# Fitting a nanobody to a halobacterial VOC family protein

The target is a VOC family protein from Halobacteria, possibly a single domain of it. The binder is a 114-residue nanobody.

Target sequence: MDLELSTIDHIGAPTWDAATAATFFERLGVPIVHEETVTEFNIHAVFLDFDGVFLEFLEPTGEGPAKTFLERHGPGFQHLAYRVPDIDAAMAALGGEGVRFQTEDPVTGVGDSRVVFVEEADTAGFQTELVERTAPVGGKE

Starting nanobody: QVQLVESGGGLVQAEGSLRLSCLVSGDVSGYNFLGWYRQAPGKQREFVARIELLFGTDYADSVRGRFTISKDNSKKTLYLQMGSLQPEDTAVYYCRLLTKEDYWGQGTQVTVSS

Structure prediction before any mutation:
């Protein structure tokens, strides 16, 4: 298997108060580059740009995995996302090696991205996301 | 449009087993969770089991160890394997899919006789 490698896209971190959490990093000079409410996952996401790697604060807007995480664990780091140039090719290659995914097909994520989560049993219990982006987060080209 | 169709209910004797199925049809690309709820006569609808994205399975205490939820993504089907059934499990069982919308099936009757 030969995948075109890319980079860590973001770390997802549920919080009850994304604005307050983000303010600390703004004081350190880390810019907020994007905010979006994603009704498909019942979250409000705030993206901070750590020099090309993002911290994604996830504030729940309803029932869903971010709220469940917070109720059971409190604020913390939930998942790591790996950016891939072609999510369909990556899924096919990894699937050929026995890796399973939590959905059959990619779903729409923040910034009109395409995302899929790996079955956590295949990653020793870590929540791992693959993400394909066709545009930069925040749209500053 | 999204539809949820439950099947597999019926009459069974105590200590028996049943497997419920929920076929998810329509254009659904993801989910927050898929689950089973039930409603006994004269009672409010209650949670039974769910599969939640990024969290896995969860069960009501009353069914933990006796029921197993699972899904088959390729068949777009959610299952509930029910074992060691008791008369108290008698209810209409509903499938639920939460995405950006909250979808419910029409229900399937499970009757456990003593």
């Amino acid at each position: 298997m030969d995948l075109e490698l890319s980079t860590i896209d973001h770390i997802g971190a549920p919080t009850w108060d994304a604005a307050t959490a983000a303010t600390f990093f703004e004081r350190l000079g880390v810019p907020i580059v994007h905010e979006e409410t994603v009704t498909e996952f019942n979250i409000h996401a705030v993206f901070l740009d750590f020099d090309g790697v993002f911290l994604e604060f996830l504030e729940p807007t309803g029932e869903g995995p971010a709220k469940t995480f917070l109720e059971r664990h409190g604020p913390g780091f939930q998942h790591l996302a790996y950016r891939v140039p072609d999510i369909d090719a990556a899924m096919a290659a990894l699937g050929g090696e026995g890796v399973r995914f939590q959905t059959e097909d990619p779903v729409t994520g923040v910034g009109d991205s395409r995302v899929v989560f790996v079955e956590e049993a295949d990653t020793a219990g870590f929540q791992t996301e693959l993400v394909e982006r066709t545009a930069p987060v925040g749209g500053k080209e | 449009q999204v539809q949820l169709v439950e099947s597999g209910g019926g009459l069974v004797q105590a200590e028996g087993s049943l497997r419920l199925s929920c076929l998810v049809s329509g254009d659904v690309s993801g989910y927050n969770f898929l689950g089973w709820y039930r409603q006994a006569p004269g009672k409010q609808r209650e949670f039974v089991a769910r599969i939640e994205l990024l969290f896995g399975t969860d069960y009501a205490d009353s069914v933990r160890g006796r029921f197993t939820i699972s899904k088959d993504n390729s068949k777009k089907t959610l299952y509930l394997q029910m074992g060691s059934l008791q008369p108290e499990d008698t209810a209409v069982y509903y499938c639920r899919l939460l995405t950006k919308e909250d979808y419910w099936g029409q229900g399937t009757q499970v009757t456990v006789s003593s």

The site spans a helical stretch of the target (P65, T68, F69, R72), strand residues such as F117 and Q127, and loops carrying F41, E63 and Q102. Numbering is sequential along each chain, without an antibody scheme.

All structures and outcomes here are computed, and none has been tested experimentally. Each variant mutates the working design, the best nanobody so far, and is compared with it.

## 1. F55L and K100P

What happens with F55L in CDR2 and K100P in CDR3?

Prediction: Binding is reduced, and the working design stays. Binder F55 packs against target T68 and R72, and binder K100 against target T39. The variant has no reliable pose, so its contacts cannot be read. A lost ring or a proline-stiffened loop could be responsible.

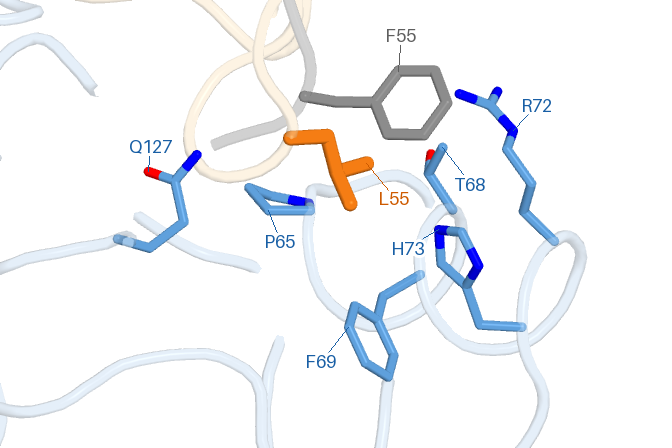
F55L beside target P65, T68, F69 and R72, with the old side chain gray, the new one orange and target residues blue. The close-ups each come from a single predicted structure, whose polar contacts are dashed; the description keeps to bonds found in a majority of the models.

## 2. L54F

How does L54F, in CDR2, affect the interface?

Prediction: It reduces binding and is dropped. The leucine lies against target P65, F117 and Q127, and its backbone hydrogen-bonds to target Q102. With phenylalanine, the nanobody cannot be placed confidently, suggesting that a rigid ring fits this spot poorly.

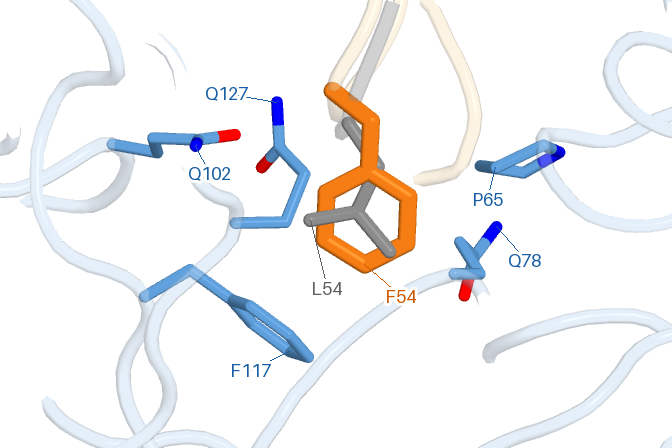
L54F among target P65, Q102, F117 and Q127.

## 3. N32L and D58E

What follows from pairing N32L in CDR1 with D58E in CDR2?

Prediction: Binding improves, and both mutations enter the working design. Binder N32 hydrogen-bonds to the target's E40 backbone and packs on F41, G64 and P65. Leucine gives up that bond and packs on F41, N42 and P65, largely greasy neighbors that plausibly suit it. The longer E58 preserves the salt bridge to target R72.

Elsewhere, binder E52 loses its packing on target P65, and binder D102 comes near the like-charged target E63. Neither mutation can be credited alone.

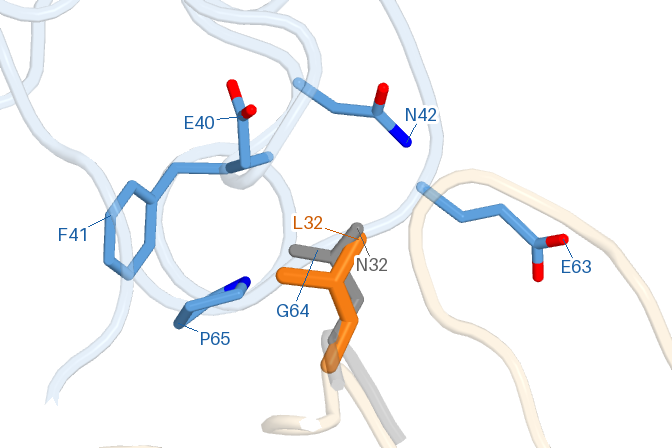
N32L with target E40, F41, N42 and P65.

## 4. L53Y

What does L53Y do in CDR2?

Prediction: Binding is sharply reduced, so leucine stays. It rests on target F41, P65 and Q102, whereas tyrosine yields no dependable pose. A hydroxyl may be awkward among these neighbors, but the contacts do not establish the cause.

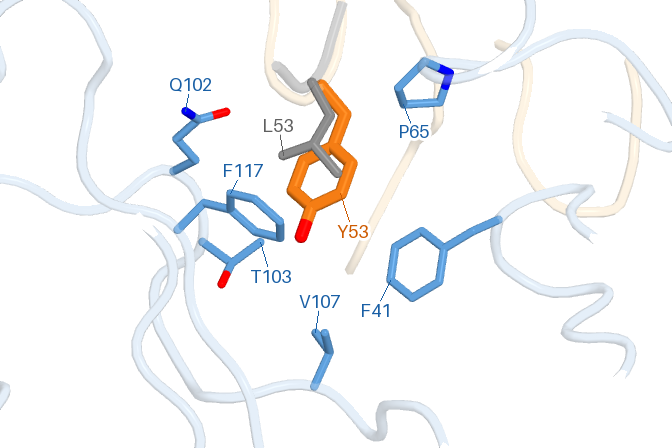
L53Y near target F41, P65 and Q102.

## 5. G30K

How does the nanobody respond to G30K in CDR1?

Prediction: The mutation greatly reduces binding and is discarded. The glycine only grazes target T103 and V107, and the lysine variant finds no convincing placement. Confining a charge beside valine may be costly.

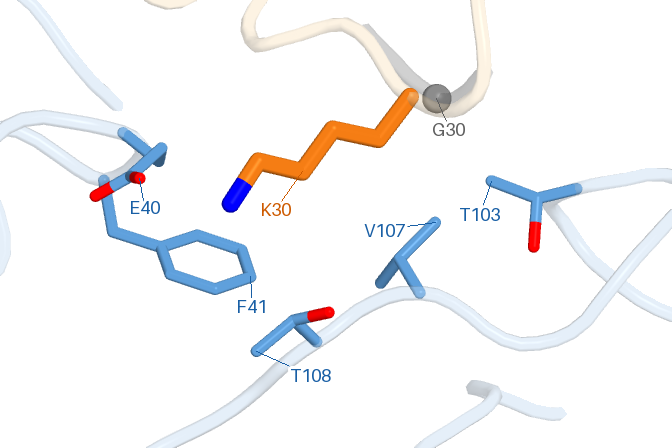
G30K next to target E40, F41, T103 and V107.

## 6. Y31I and L98F

What if Y31I in CDR1 accompanies L98F in CDR3?

Prediction: A large reduction in binding rules out the pair. Binder Y31 hydrogen-bonds to the target's Q102 backbone and packs on T103, while binder L98 leans on target E63. Both side chains change shape, and with the resulting pose uncertain, either could be the cause.

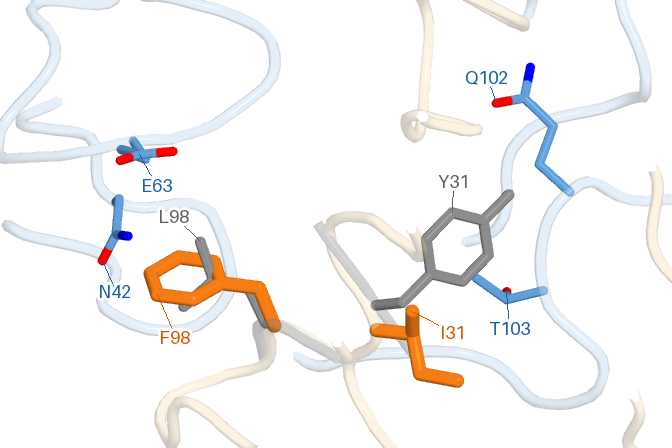
L98F and Y31I with target N42, E63, Q102 and T103.

## 7. Y31F

What is the effect of Y31F, which removes a hydroxyl?

Prediction: Binding is essentially unchanged, and the working design keeps tyrosine. Phenylalanine still packs on target T103 but loses the hydrogen bond to the Q102 backbone. That bond apparently contributes little.

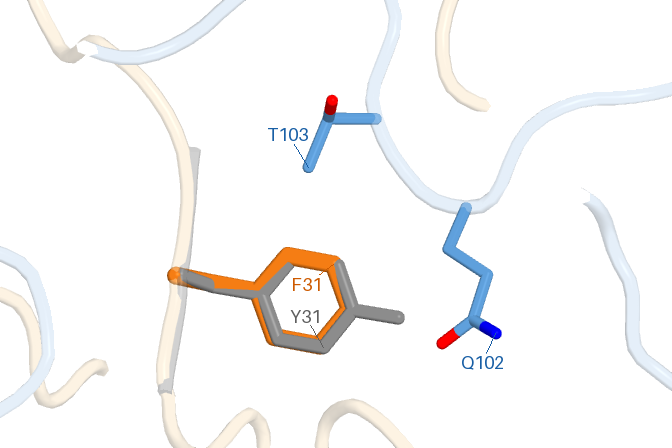
Y31F beside target Q102 and T103.

## 8. L54Y and L98I

How do L54Y and L98I fare together?

Prediction: They reduce binding steeply, and neither is kept. Binder L54 by now packs on target P65, Q78, F117 and Q127, with backbone hydrogen bonds to Q102 and Q127. Binder L98 contacts target E63. No trustworthy pose emerges. The result echoes L54F, although L98I may also contribute.

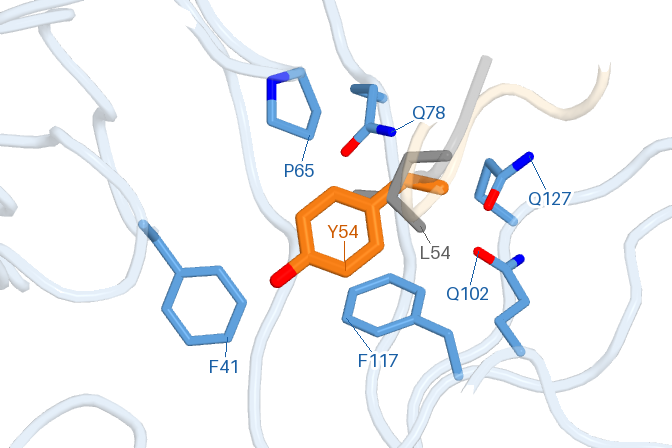
L54Y surrounded by target P65, Q78, Q102, F117 and Q127.

## 9. G30F

What does G30F bring to CDR1?

Prediction: Improved binding makes this the working design. Where glycine scarcely reaches the target, phenylalanine packs against E40, F41, T103 and V107. An uncharged ring seems to fill available space and cover nonpolar surface.

Binder Y31 loses its contacts with target Q102 and T103. Meanwhile, binder R50 gains a hydrogen bond to target T68, and binder E58 packs on target R72.

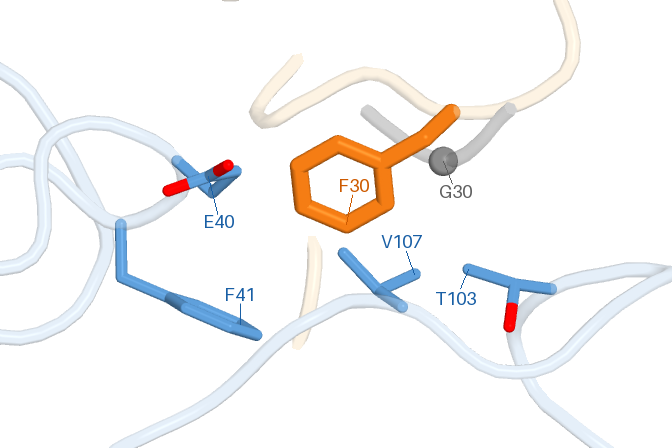
G30F with target E40, F41, T103 and V107.

## 10. F30H and R96V

Where does combining F30H with R96V, in CDR3, lead?

Prediction: Binding is much reduced, and the working design stands. Histidine is smaller and more polar than the ring lying on target F41 and V107, and valine cannot replace arginine's salt bridge to target E63. Either change might explain why no clear pose remains.

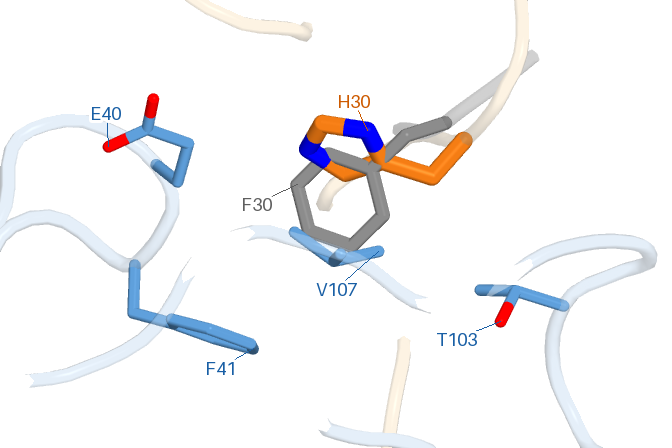
F30H near target E40, F41, T103 and V107.

## 11. L34I and F55I

What comes of L34I in CDR1 together with F55I?

Prediction: The pair improves binding and is carried forward. Binder position 34 has no consistent target contact before or after. Binder F55 by now packs on target P65, T68, F69 and R72, and isoleucine retains all but R72. Binder L53 also shifts from target P65 to F117.

A compact, branched side chain may sit better against the helix, but an indirect effect of I34 is equally possible.

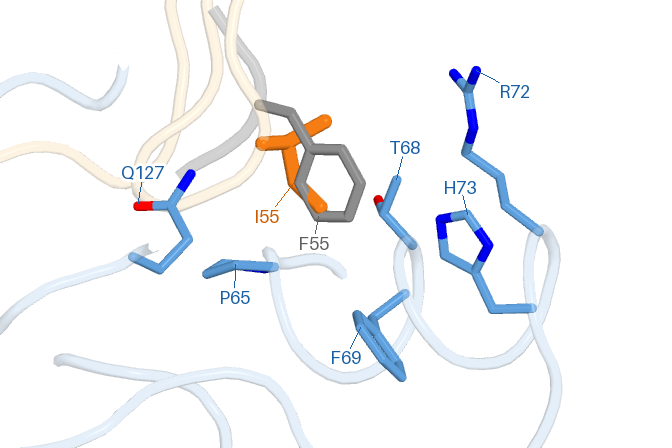
F55I against target P65, T68, F69 and R72.

## 12. L53W

How does L53W compare with the working design?

Prediction: Binding stays about level, so leucine is retained. Tryptophan keeps the packing on target F41 and F117 and trades Q102 for P65. Binder L32, L54 and I55 lose contact with target P65, Q78 and F69, respectively, perhaps offsetting any gain. Since this larger ring is tolerated, size alone is unlikely to explain L53Y.

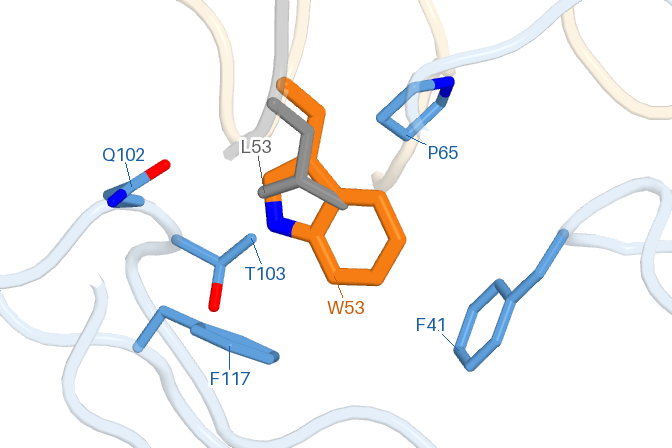
L53W among target F41, P65, Q102 and F117.

## 13. I55L and L98P

What results from I55L plus L98P?

Prediction: Binding is heavily reduced, and both are set aside. Binder I55 packs on target P65, T68 and F69, and binder L98 on target E63. The variant's placement is uncertain. As in variant 1, leucine at 55 arrives with a CDR3 proline, so their effects cannot be separated.

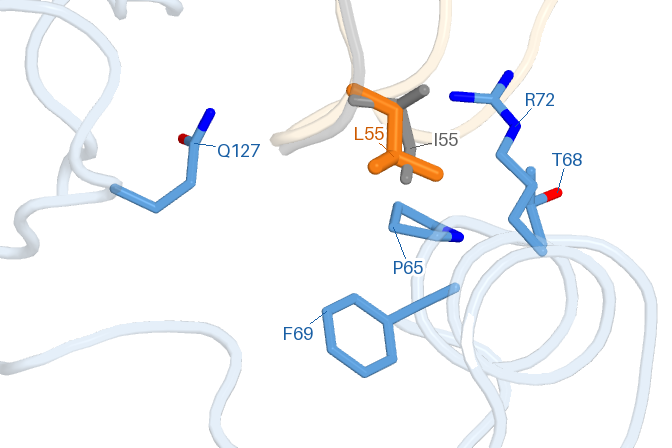
I55L beside target P65, T68 and F69.

## 14. F33V

What changes with F33V in CDR1?

Prediction: Valine reduces binding and is not adopted. Phenylalanine packs on target E63, which the shorter side chain hardly reaches. Binder R50 swaps its hydrogen bond with target T68 for a salt bridge to E63, and framework K71 bonds to the target's Q102 backbone. Binder E52 and L54 lose packing on target P65 and Q78, respectively. The new polar contacts apparently fail to compensate.

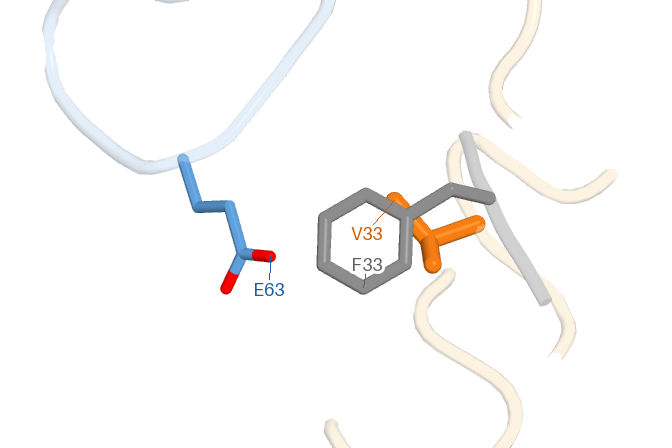
F33V next to target E63.

## 15. F30I and L53F

How does the design fare with F30I and L53F?

Prediction: The reduction in binding is large, and the working design is kept. Binder F30 and L53 both touch target F41, with F30 also reaching V107 and L53 reaching F117. Moving the ring between these positions leaves no credible pose, and the contacts do not show which mutation matters.

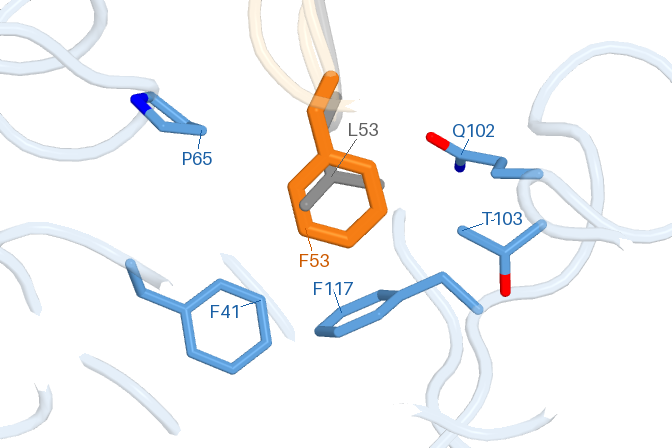
L53F with target F41, P65, Q102 and F117.

## The resulting design

The best design is variant 11, carrying G30F, N32L, L34I, F55I and D58E. Its predicted binding is greatly improved over the start, and its interface is modelled with confidence.

Final nanobody: QVQLVESGGGLVQAEGSLRLSCLVSGDVSFYLFIGWYRQAPGKQREFVARIELLIGTEYADSVRGRFTISKDNSKKTLYLQMGSLQPEDTAVYYCRLLTKEDYWGQGTQVTVSS

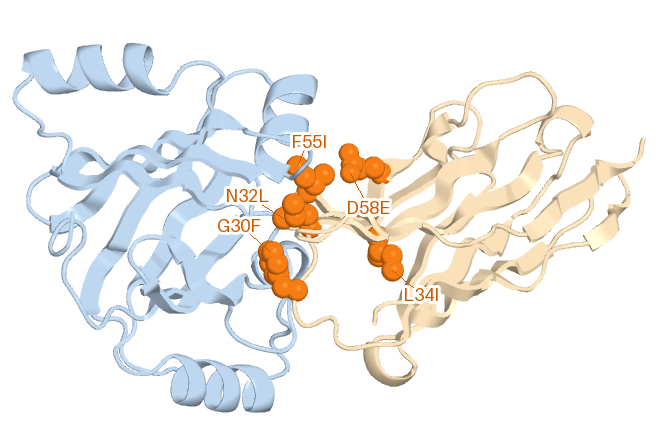
The final complex, with the target pale blue, the binder pale orange and side chains that differ from the start as orange spheres.

## What this target wants

The predictions favor hydrophobic packing from CDR1 and CDR2. Phenylalanine at binder position 30, against target F41 and V107, is the only improvement traced to a single mutation. Leucines at 32, 53 and 54 cover the surface around target F41, P65 and F117, while isoleucine at 55 meets the helix at T68 and F69.

Polar contacts complete the modelled interface. Binder R50 and E52 hydrogen-bond to target T68, binder E58 pairs with target R72, and binder R96 pairs with target E63, on which binder F33 and L98 also pack.

The predictions disfavor lysine at binder position 30, valine at 33, tyrosine at 53 and phenylalanine at 54. CDR3 mutations also accompany reduced predicted binding, though always alongside another change. Removing the hydroxyl of binder Y31 or placing tryptophan at 53 is tolerated, without predicted gain.